Researcher: The target is a DUF1048 domain-containing protein from Weissella: MARGIIDRVIGLEEKETWRIMTARVEKLPADYQQDFKVLKKYLFTVGPSDWASQKFIFENLIDLLEELAAEKRLVTDVAGKDVAAFLDDLIASGDSGKSWEHKYRERLNRKIKSGDKK

The starting minibinder is: EIEEILRGFSPEEREFLAELIEEMSPERKRILARVVRRNYPPAKRFAESPDPRRRERAFRALSLVIILLRRGPDDPGFEERLDRIIRRMFRR

Modelled complex:
């Protein structure tokens, strides 16, 4: 599971998006970079393996870490003592949001592309 | 107010969020209502934006608020911390 994002995603656009996202983390203070490493490992181990869900989840996580760094707050200051429970909820939110919108976007793209016979 | 923002979510996201909200204590539900009310103008503006990235940001921000309220600590400073986080997400 931890190897799923890189091994499954062979598209250049997805790899570039991941590089951009992780570059945001590299600008944070060291404590938050360390937090990201720990949280990322959990999310790759427990969470979904599809890119759309992963992108949703990690964008939220990185947005949160940036705001915490700006306020000099700990993850536990907002996510509570049971950070794994917080991450489980975050994972679930990515699953719920991905399936319908992902399908809708793919159908739109297919309709536009299929003007020459699909 | 919350209903207008939720209209931008998929049916699956709305059902998921509704389930999380139902499990919250009455106190946490009151905090959610206050935070949403204070941030409603920018949240609505993002949710109604022609830019899909702004619409997605509104959806992610509300999801994050609900998740944080579900798991967040029981202390008097929590609501202010949550409010500052969410407000900054909409300052662009």
């Amino acid at each position: 599971m931890a190897r799923g994002i890189i091994d499954r995603v062979i598209g250049l656009e997805e790899k570039e998006t991941w590089r951009i996202m992780t570059a945001r983390v590299e600008k944070l203070p060291a404590d938050y970079q360390q937090d990201f490493k720990v949280l990322k490992k959990y999310l790759f181990t427990v969470g979904p393996s599809d890119w759309a869900s992963q992108k949703f989840i990690f964008e939220n996580l990185i947005d949160l870490l940036e705001e915490l760094a700006a306020e000099k707050r700990l993850v536990t200051d907002v996510a509570g003592k049971d950070v794994a429970a917080f991450l489980d909820d975050l994972i679930a939110s990515g699953d719920s949001g991905k399936s319908w919108e992902h399908k809708y976007r793919e159908r739109l793209n297919r309709k536009i592309k299929s003007g020459d016979k699909k | 107010e919350i209903e207008e923002i939720l209209r931008g979510f998929s049916p699956e996201e709305r059902e998921f969020l509704a389930e999380l909200i139902e499990e919250m204590s009455p106190e946490r539900k009151r905090i959610l209502a206050r935070v949403v009310r204070r941030n409603y103008p920018p949240a609505k503006r993002f949710a109604e934006s022609p830019d899909p990235r702004r619409r997605e940001r509104a959806f992610r921000a509300l999801s994050l608020v609900i998740i944080l309220l579900r798991r967040g600590p029981d202390d008097p400073g929590f609501e202010e911390r949550l409010d500052r986080i969410i407000r900054r997400m909409f300052r662009r």

Modeller: No binder here has been made or tested, so all structures and outcomes are predictions.

Researcher: Binder I85, in helix 5, rests against target L64, E67 and V78. How would you describe the impact of I85N on binding?

Modeller: Strongly negative, by prediction. No reliable bound arrangement emerges, probably because a polar amide suits that largely greasy patch poorly.

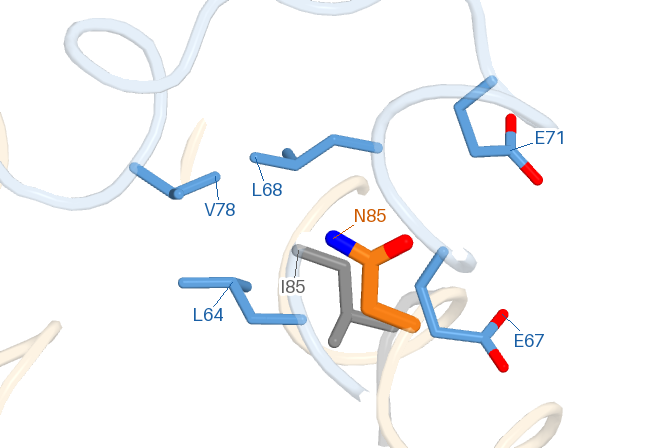
I85N overlaid on the earlier pose, with the old side chain gray, the new one orange, and target L64, E67, L68, E71 and V78 blue. Dashes in these pictures mark polar contacts in a single prediction; the discussion ignores those that don't recur across predictions.

Researcher: Will the target be bound less tightly after I85G, at the same spot?

Modeller: Yes, far less tightly, the prediction says, again with no dependable pose. Glycine offers no side chain for packing and may loosen the helix.

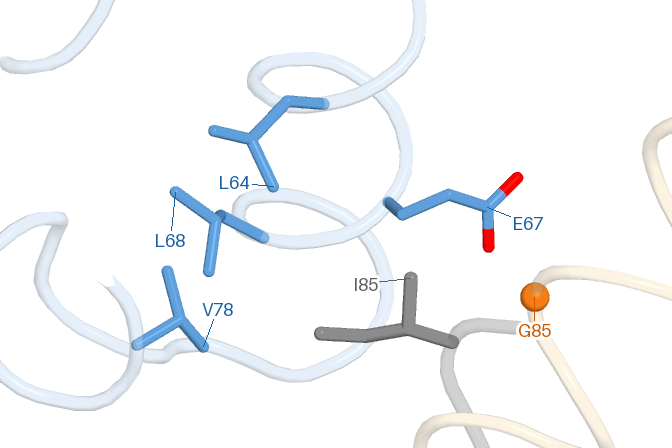
I85G beside target L64, E67, L68 and V78.

Researcher: In binder helix 4, F59 has no lasting contact, while L68 meets target L64, V78, A79 and F86. Which direction does binding move with F59Y and L68K?

Modeller: Predicted binding drops steeply, and the pose is uncertain. A charge in that hydrophobic patch is the likely cause, though neither mutation is isolated.

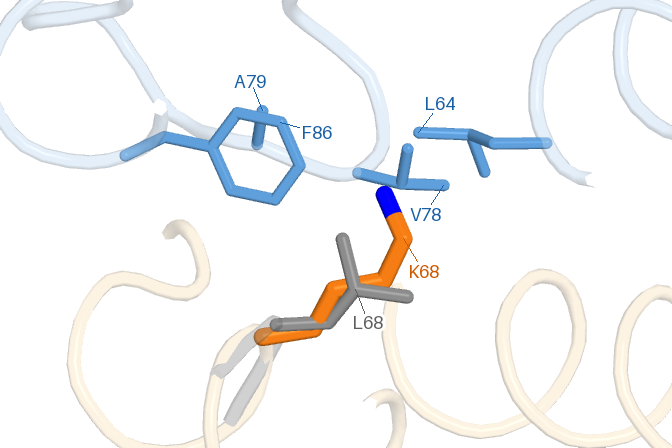
L68K overlaid on the earlier pose, with target L64, V78, A79 and F86.

Researcher: Binder M89, in helix 5, lies against target D63. How does M89Q affect the bound state?

Modeller: The modelled complex is destabilised. Glutamine hydrogen-bonds to target D63, but binder L64 and L68 lose some packing, which an exposed hydrogen bond may not repay.

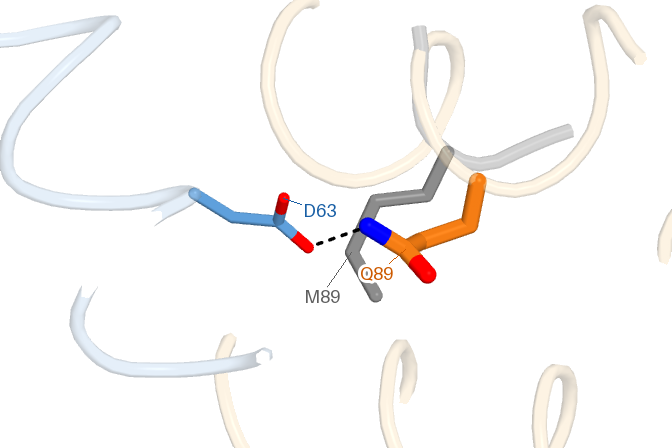
M89Q near target D63, with the old binder overlaid on the new pose.

Researcher: Binder R81, in helix 5, touches target D77, bonds to its backbone, and presses against the similarly charged target R73. Does R81F help, hurt or do neither?

Modeller: It is predicted to help greatly, and this becomes the working design. The pose shifts, and the ring settles among target L64, E67, L68, E71 and V78. It probably gains by covering hydrophobic surface while removing a charge repulsion.

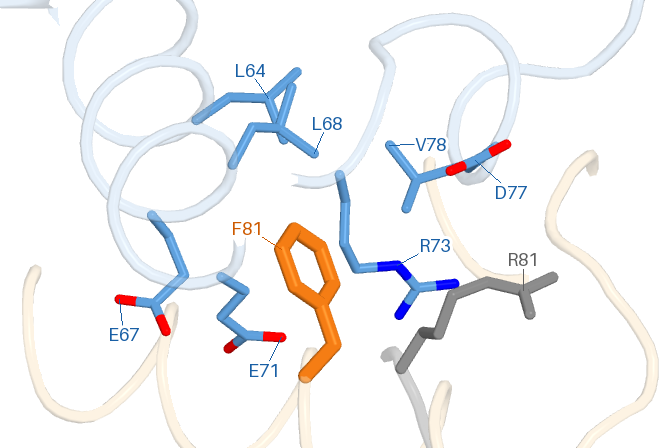
R81F with target L64, E67, L68, E71, R73, D77 and V78.

Researcher: Binder R60, in helix 4, touches target F56, hydrogen-bonds to N60 and forms salt bridges with E59 and D63. Is binding increased, decreased or unchanged by R60E?

Modeller: Decreased, as computed. Glutamate still touches target F56, but loses those polar bonds and sits near target E59, which likely repels it.

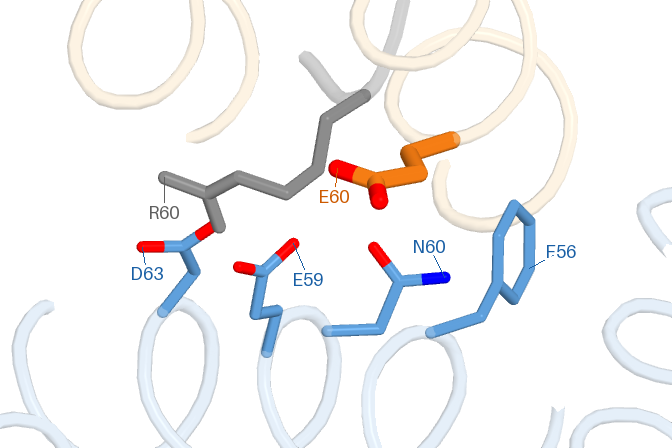
R60E with target F56, E59, N60 and D63.

Researcher: Binder I67, in helix 4, contacts target F86, D89 and L90, and binder M89 contacts target D63. What is the impact of I67N with M89I?

Modeller: Positive, by prediction, so both join the working design. N67 touches target D89 and hydrogen-bonds to target S93, while I89 stays against target D63. Either the new bond or the fit of isoleucine could be responsible.

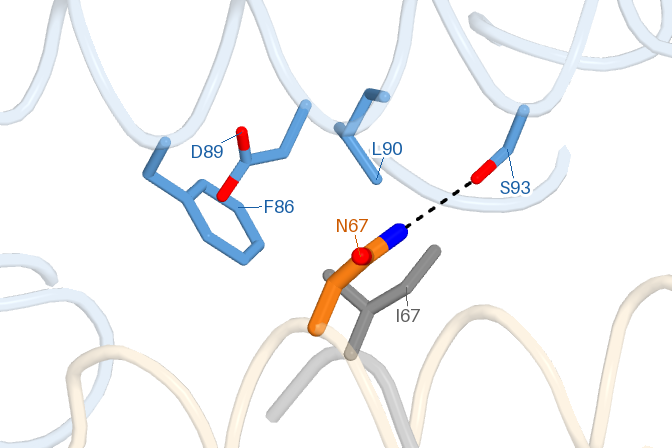
I67N with target F86, D89, L90 and S93.

Researcher: Next, N67I reverses that mutation, alongside F78A and R92Q. Binder F78, in helix 5, touches target V78, and the terminal R92 has no regular partner. Is the target bound less tightly?

Modeller: No, it is predicted to bind more tightly, and all three are carried forward. I67 regains target F86 and L90, A78 makes no lasting contact, and Q92 hydrogen-bonds to target D63. Binder L64 and L68 also recover some packing. These gains may explain it, but the credit cannot be divided.

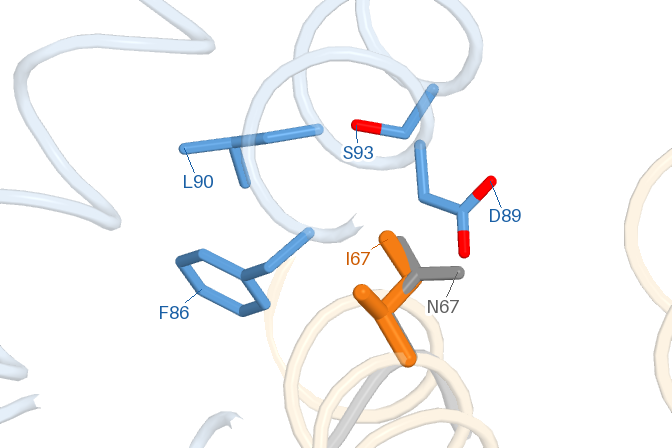
N67I with target F86, D89, L90 and S93.

Researcher: Binder E15 and E22, in helix 2, lack stable contacts. R71, in helix 4, lies on target A85 and F86 and pairs with target D89. What do E15R, E22A and R71N do to the bound state?

Modeller: Its computed stability is about the same, so the working design stands. R15 and A22 stay unengaged. N71 touches target F86 and hydrogen-bonds to D89, perhaps standing in for the salt bridge.

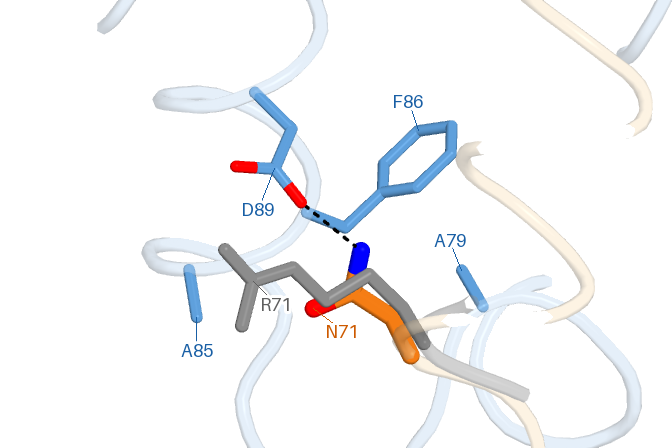
R71N with target A79, A85, F86 and D89.

Researcher: In binder helix 4, E56 touches target F56, and I67 covers target F86, D89 and L90. How do you rate E56L with I67P?

Modeller: The pair hurts predicted binding. L56 keeps its contact, but P67 loses target L90. Proline tends to disrupt helices, making it the likelier culprit.

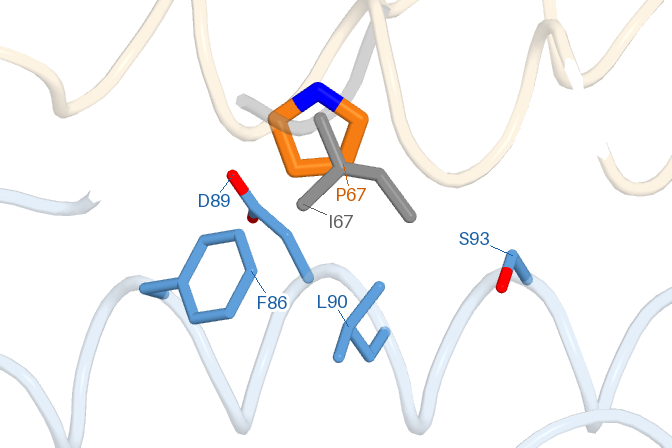
I67P with target F86, D89, L90 and S93.

Researcher: Binder R60 bridges target E59 and D63, while R84, in helix 5, touches target E67 and pairs with E71. How would you classify binding after R60Y and R84H?

Modeller: Greatly decreased, in the prediction. Y60 rests on target F56 and N60, and H84 touches target E67 and hydrogen-bonds to E71. Both positions lose their salt bridges, a probable cost on this acidic surface, even though binder R57 picks up target E59 and D63.

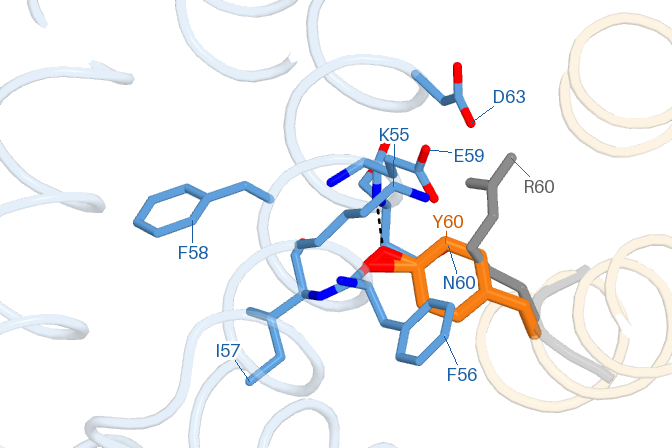
R60Y with nearby target residues including F56, E59, N60 and D63.

Researcher: Binder L64, in helix 4, touches target N60 and F86, and binder E56 touches target F56. What impact do E56D and L64W have?

Modeller: A strongly negative one is expected. D56 loses its contact, while W64 reaches target F56, N60, L61, L64 and L90. The pose shifts and binder R60 loses part of its hold on target E59, so the bulky ring may be displacing better interactions.

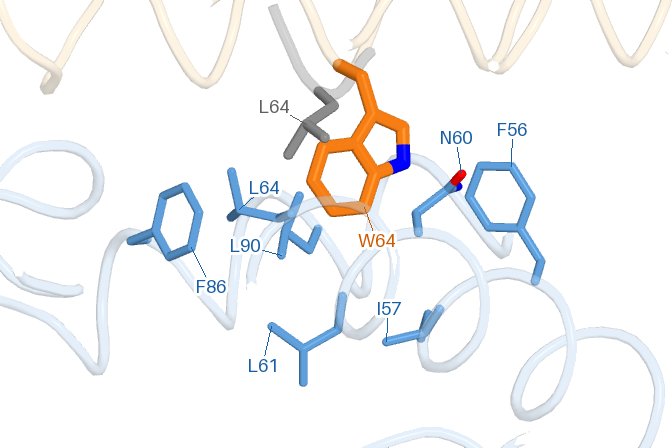
L64W with target F56, I57, N60, L61, L64, F86 and L90.

Researcher: Binder L20, in helix 2, has no consistent target contact. Does L20I loosen binding?

Modeller: No, modelled binding is about equally tight, and the mutation is not kept. Isoleucine is likewise unengaged, presumably making this a mild swap.

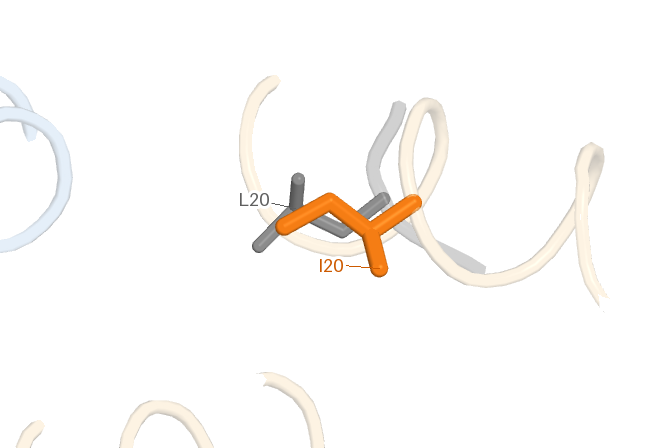
L20I, with no target residue near enough to show.

Researcher: Binder R71 pairs with target D89, and binder Q92 bonds to target D63. Which way does binding move with R71M and Q92Y?

Modeller: Sharply downward, by prediction. M71 keeps the packing on target A85 and F86 without the salt bridge, and Y92 finds no stable partner. Losing both polar links plausibly explains it.

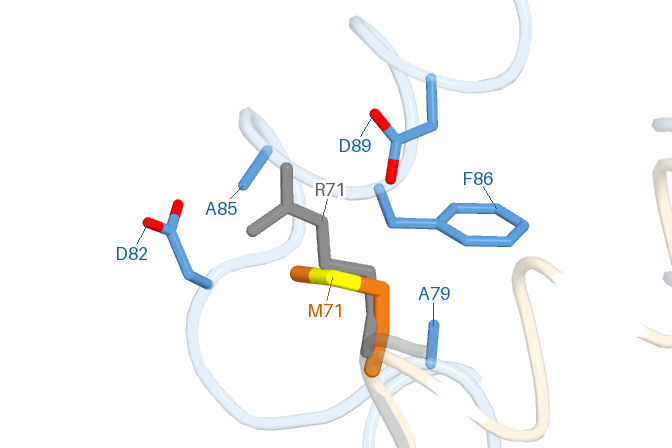
R71M with target A79, D82, A85, F86 and D89.

Researcher: How does R71Y alone, replacing that same arginine, affect the bound state?

Modeller: It is predicted to be destabilised. Tyrosine touches target A79, A85, F86 and D89, hydrogen-bonding to D89 and the A85 backbone. However, the salt bridge goes, and binder L64 and L68 lose some packing, so the ring may unsettle its neighbours.

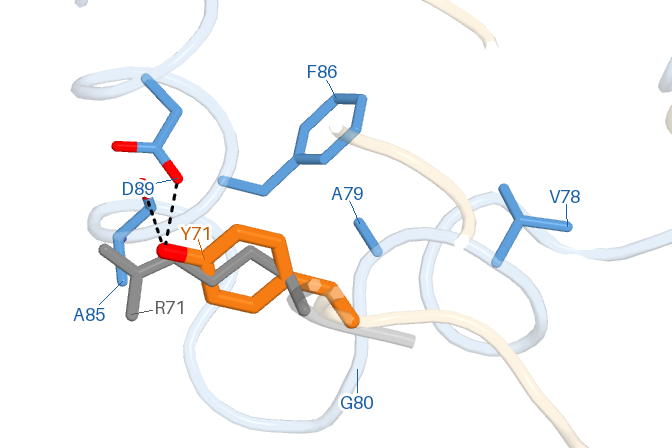
R71Y with target V78, A79, G80, A85, F86 and D89.

Researcher: Binder E19, in helix 2, has no steady partner, F81 sits on the patch around target L64, L68 and V78, and R84 pairs with target E71. Do E19D, F81A and R84K help or hurt?

Modeller: They hurt computed binding badly. D19 stays unengaged and K84 keeps the salt bridge, but A81 touches only target R73. Loss of the ring is the likeliest cause.

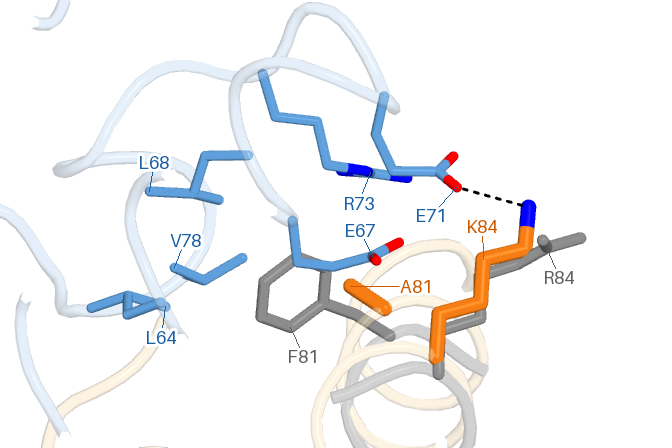
F81A and R84K with target L64, E67, L68, E71, R73 and V78.

Researcher: Binder E13, in helix 2, grazes target S96, and loop residue G72 skims target V78, A79 and G80. Binder I67 covers target F86, D89 and L90. How do you classify E13L, I67L and G72W together?

Modeller: Predicted binding is decreased. L13 only brushes target S93 and S96, L67 loses target F86, and W72 meets target R73 and V78. Binder L64 and L68 lose contacts too, so poorer helix 4 packing may outweigh the additions.

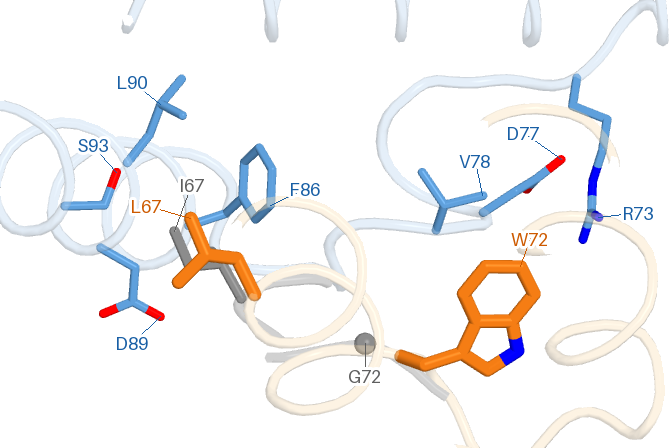
I67L and G72W with target R73, D77, V78, F86, D89, L90 and S93.

Researcher: Binder R34, in helix 3, makes no sustained contact. What is the impact of R34E?

Modeller: Negligible, by prediction, so the working design stays. Glutamate does not engage the target either, which probably explains why reversing the charge matters little.

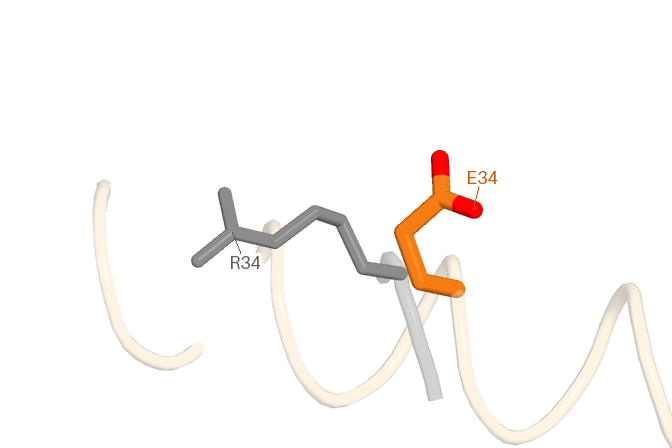
R34E, with no target residue close enough to appear.

Researcher: In binder helix 2, E13 grazes target S96 and F16 lies across target A92, S93 and S96. Is the target held less tightly after E13Y and F16I?

Modeller: Yes, less tightly, as modelled. Y13 has no lasting contact, and I16 touches target W100 instead of the old patch. The flat ring may cover those small residues better, though the mutations are not separated.

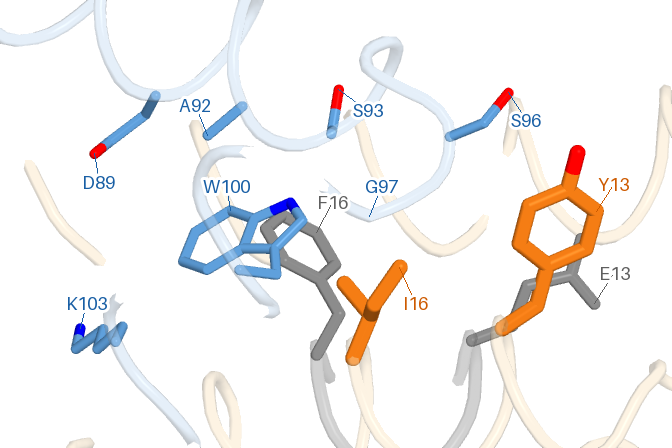
F16I and E13Y with target residues including A92, S93, S96 and W100.

Researcher: Which design comes out best overall?

Modeller: The one carrying F78A, R81F, M89I and R92Q, with I67 restored. It is predicted to bind far better than the start, with a confidently modelled interface: EIEEILRGFSPEEREFLAELIEEMSPERKRILARVVRRNYPPAKRFAESPDPRRRERAFRALSLVIILLRRGPDDPGAEEFLDRIIRRIFRQ

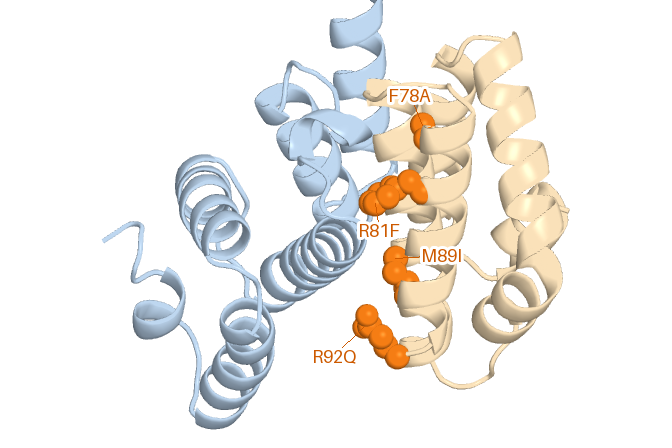
The final complex, with the target pale blue, the binder pale orange, and side chains that differ from the start as orange spheres.

Researcher: What does this target want from a binder?

Modeller: The predictions favor hydrophobic side chains on binder helices 4 and 5, flanked by positive charges. The clearest gain is phenylalanine at binder position 81, covering target L64, L68 and V78. Binder L64, I67 and L68 gather around target F86, and isoleucine at 85 does far better than asparagine or glycine. Position 67 seems to have some latitude, since asparagine there also appears in an improved design.

Around that core, the predictions favor binder R60 facing target E59 and D63, and R71 facing target D89, although asparagine appears tolerated at 71. Binder R70, R84 and R88 add further salt bridges. The best design also places I89 and Q92 against target D63, and keeps F16 on target A92, S93 and S96.

They argue against a negative charge at binder position 60, tyrosine at 71 and glutamine at 89. Designs with several mutations also cast suspicion on lysine at 68, proline at 67, tryptophan at 64 and alanine at 81. Extra contacts alone do not ensure better predicted binding, particularly when they cost existing packing or salt bridges.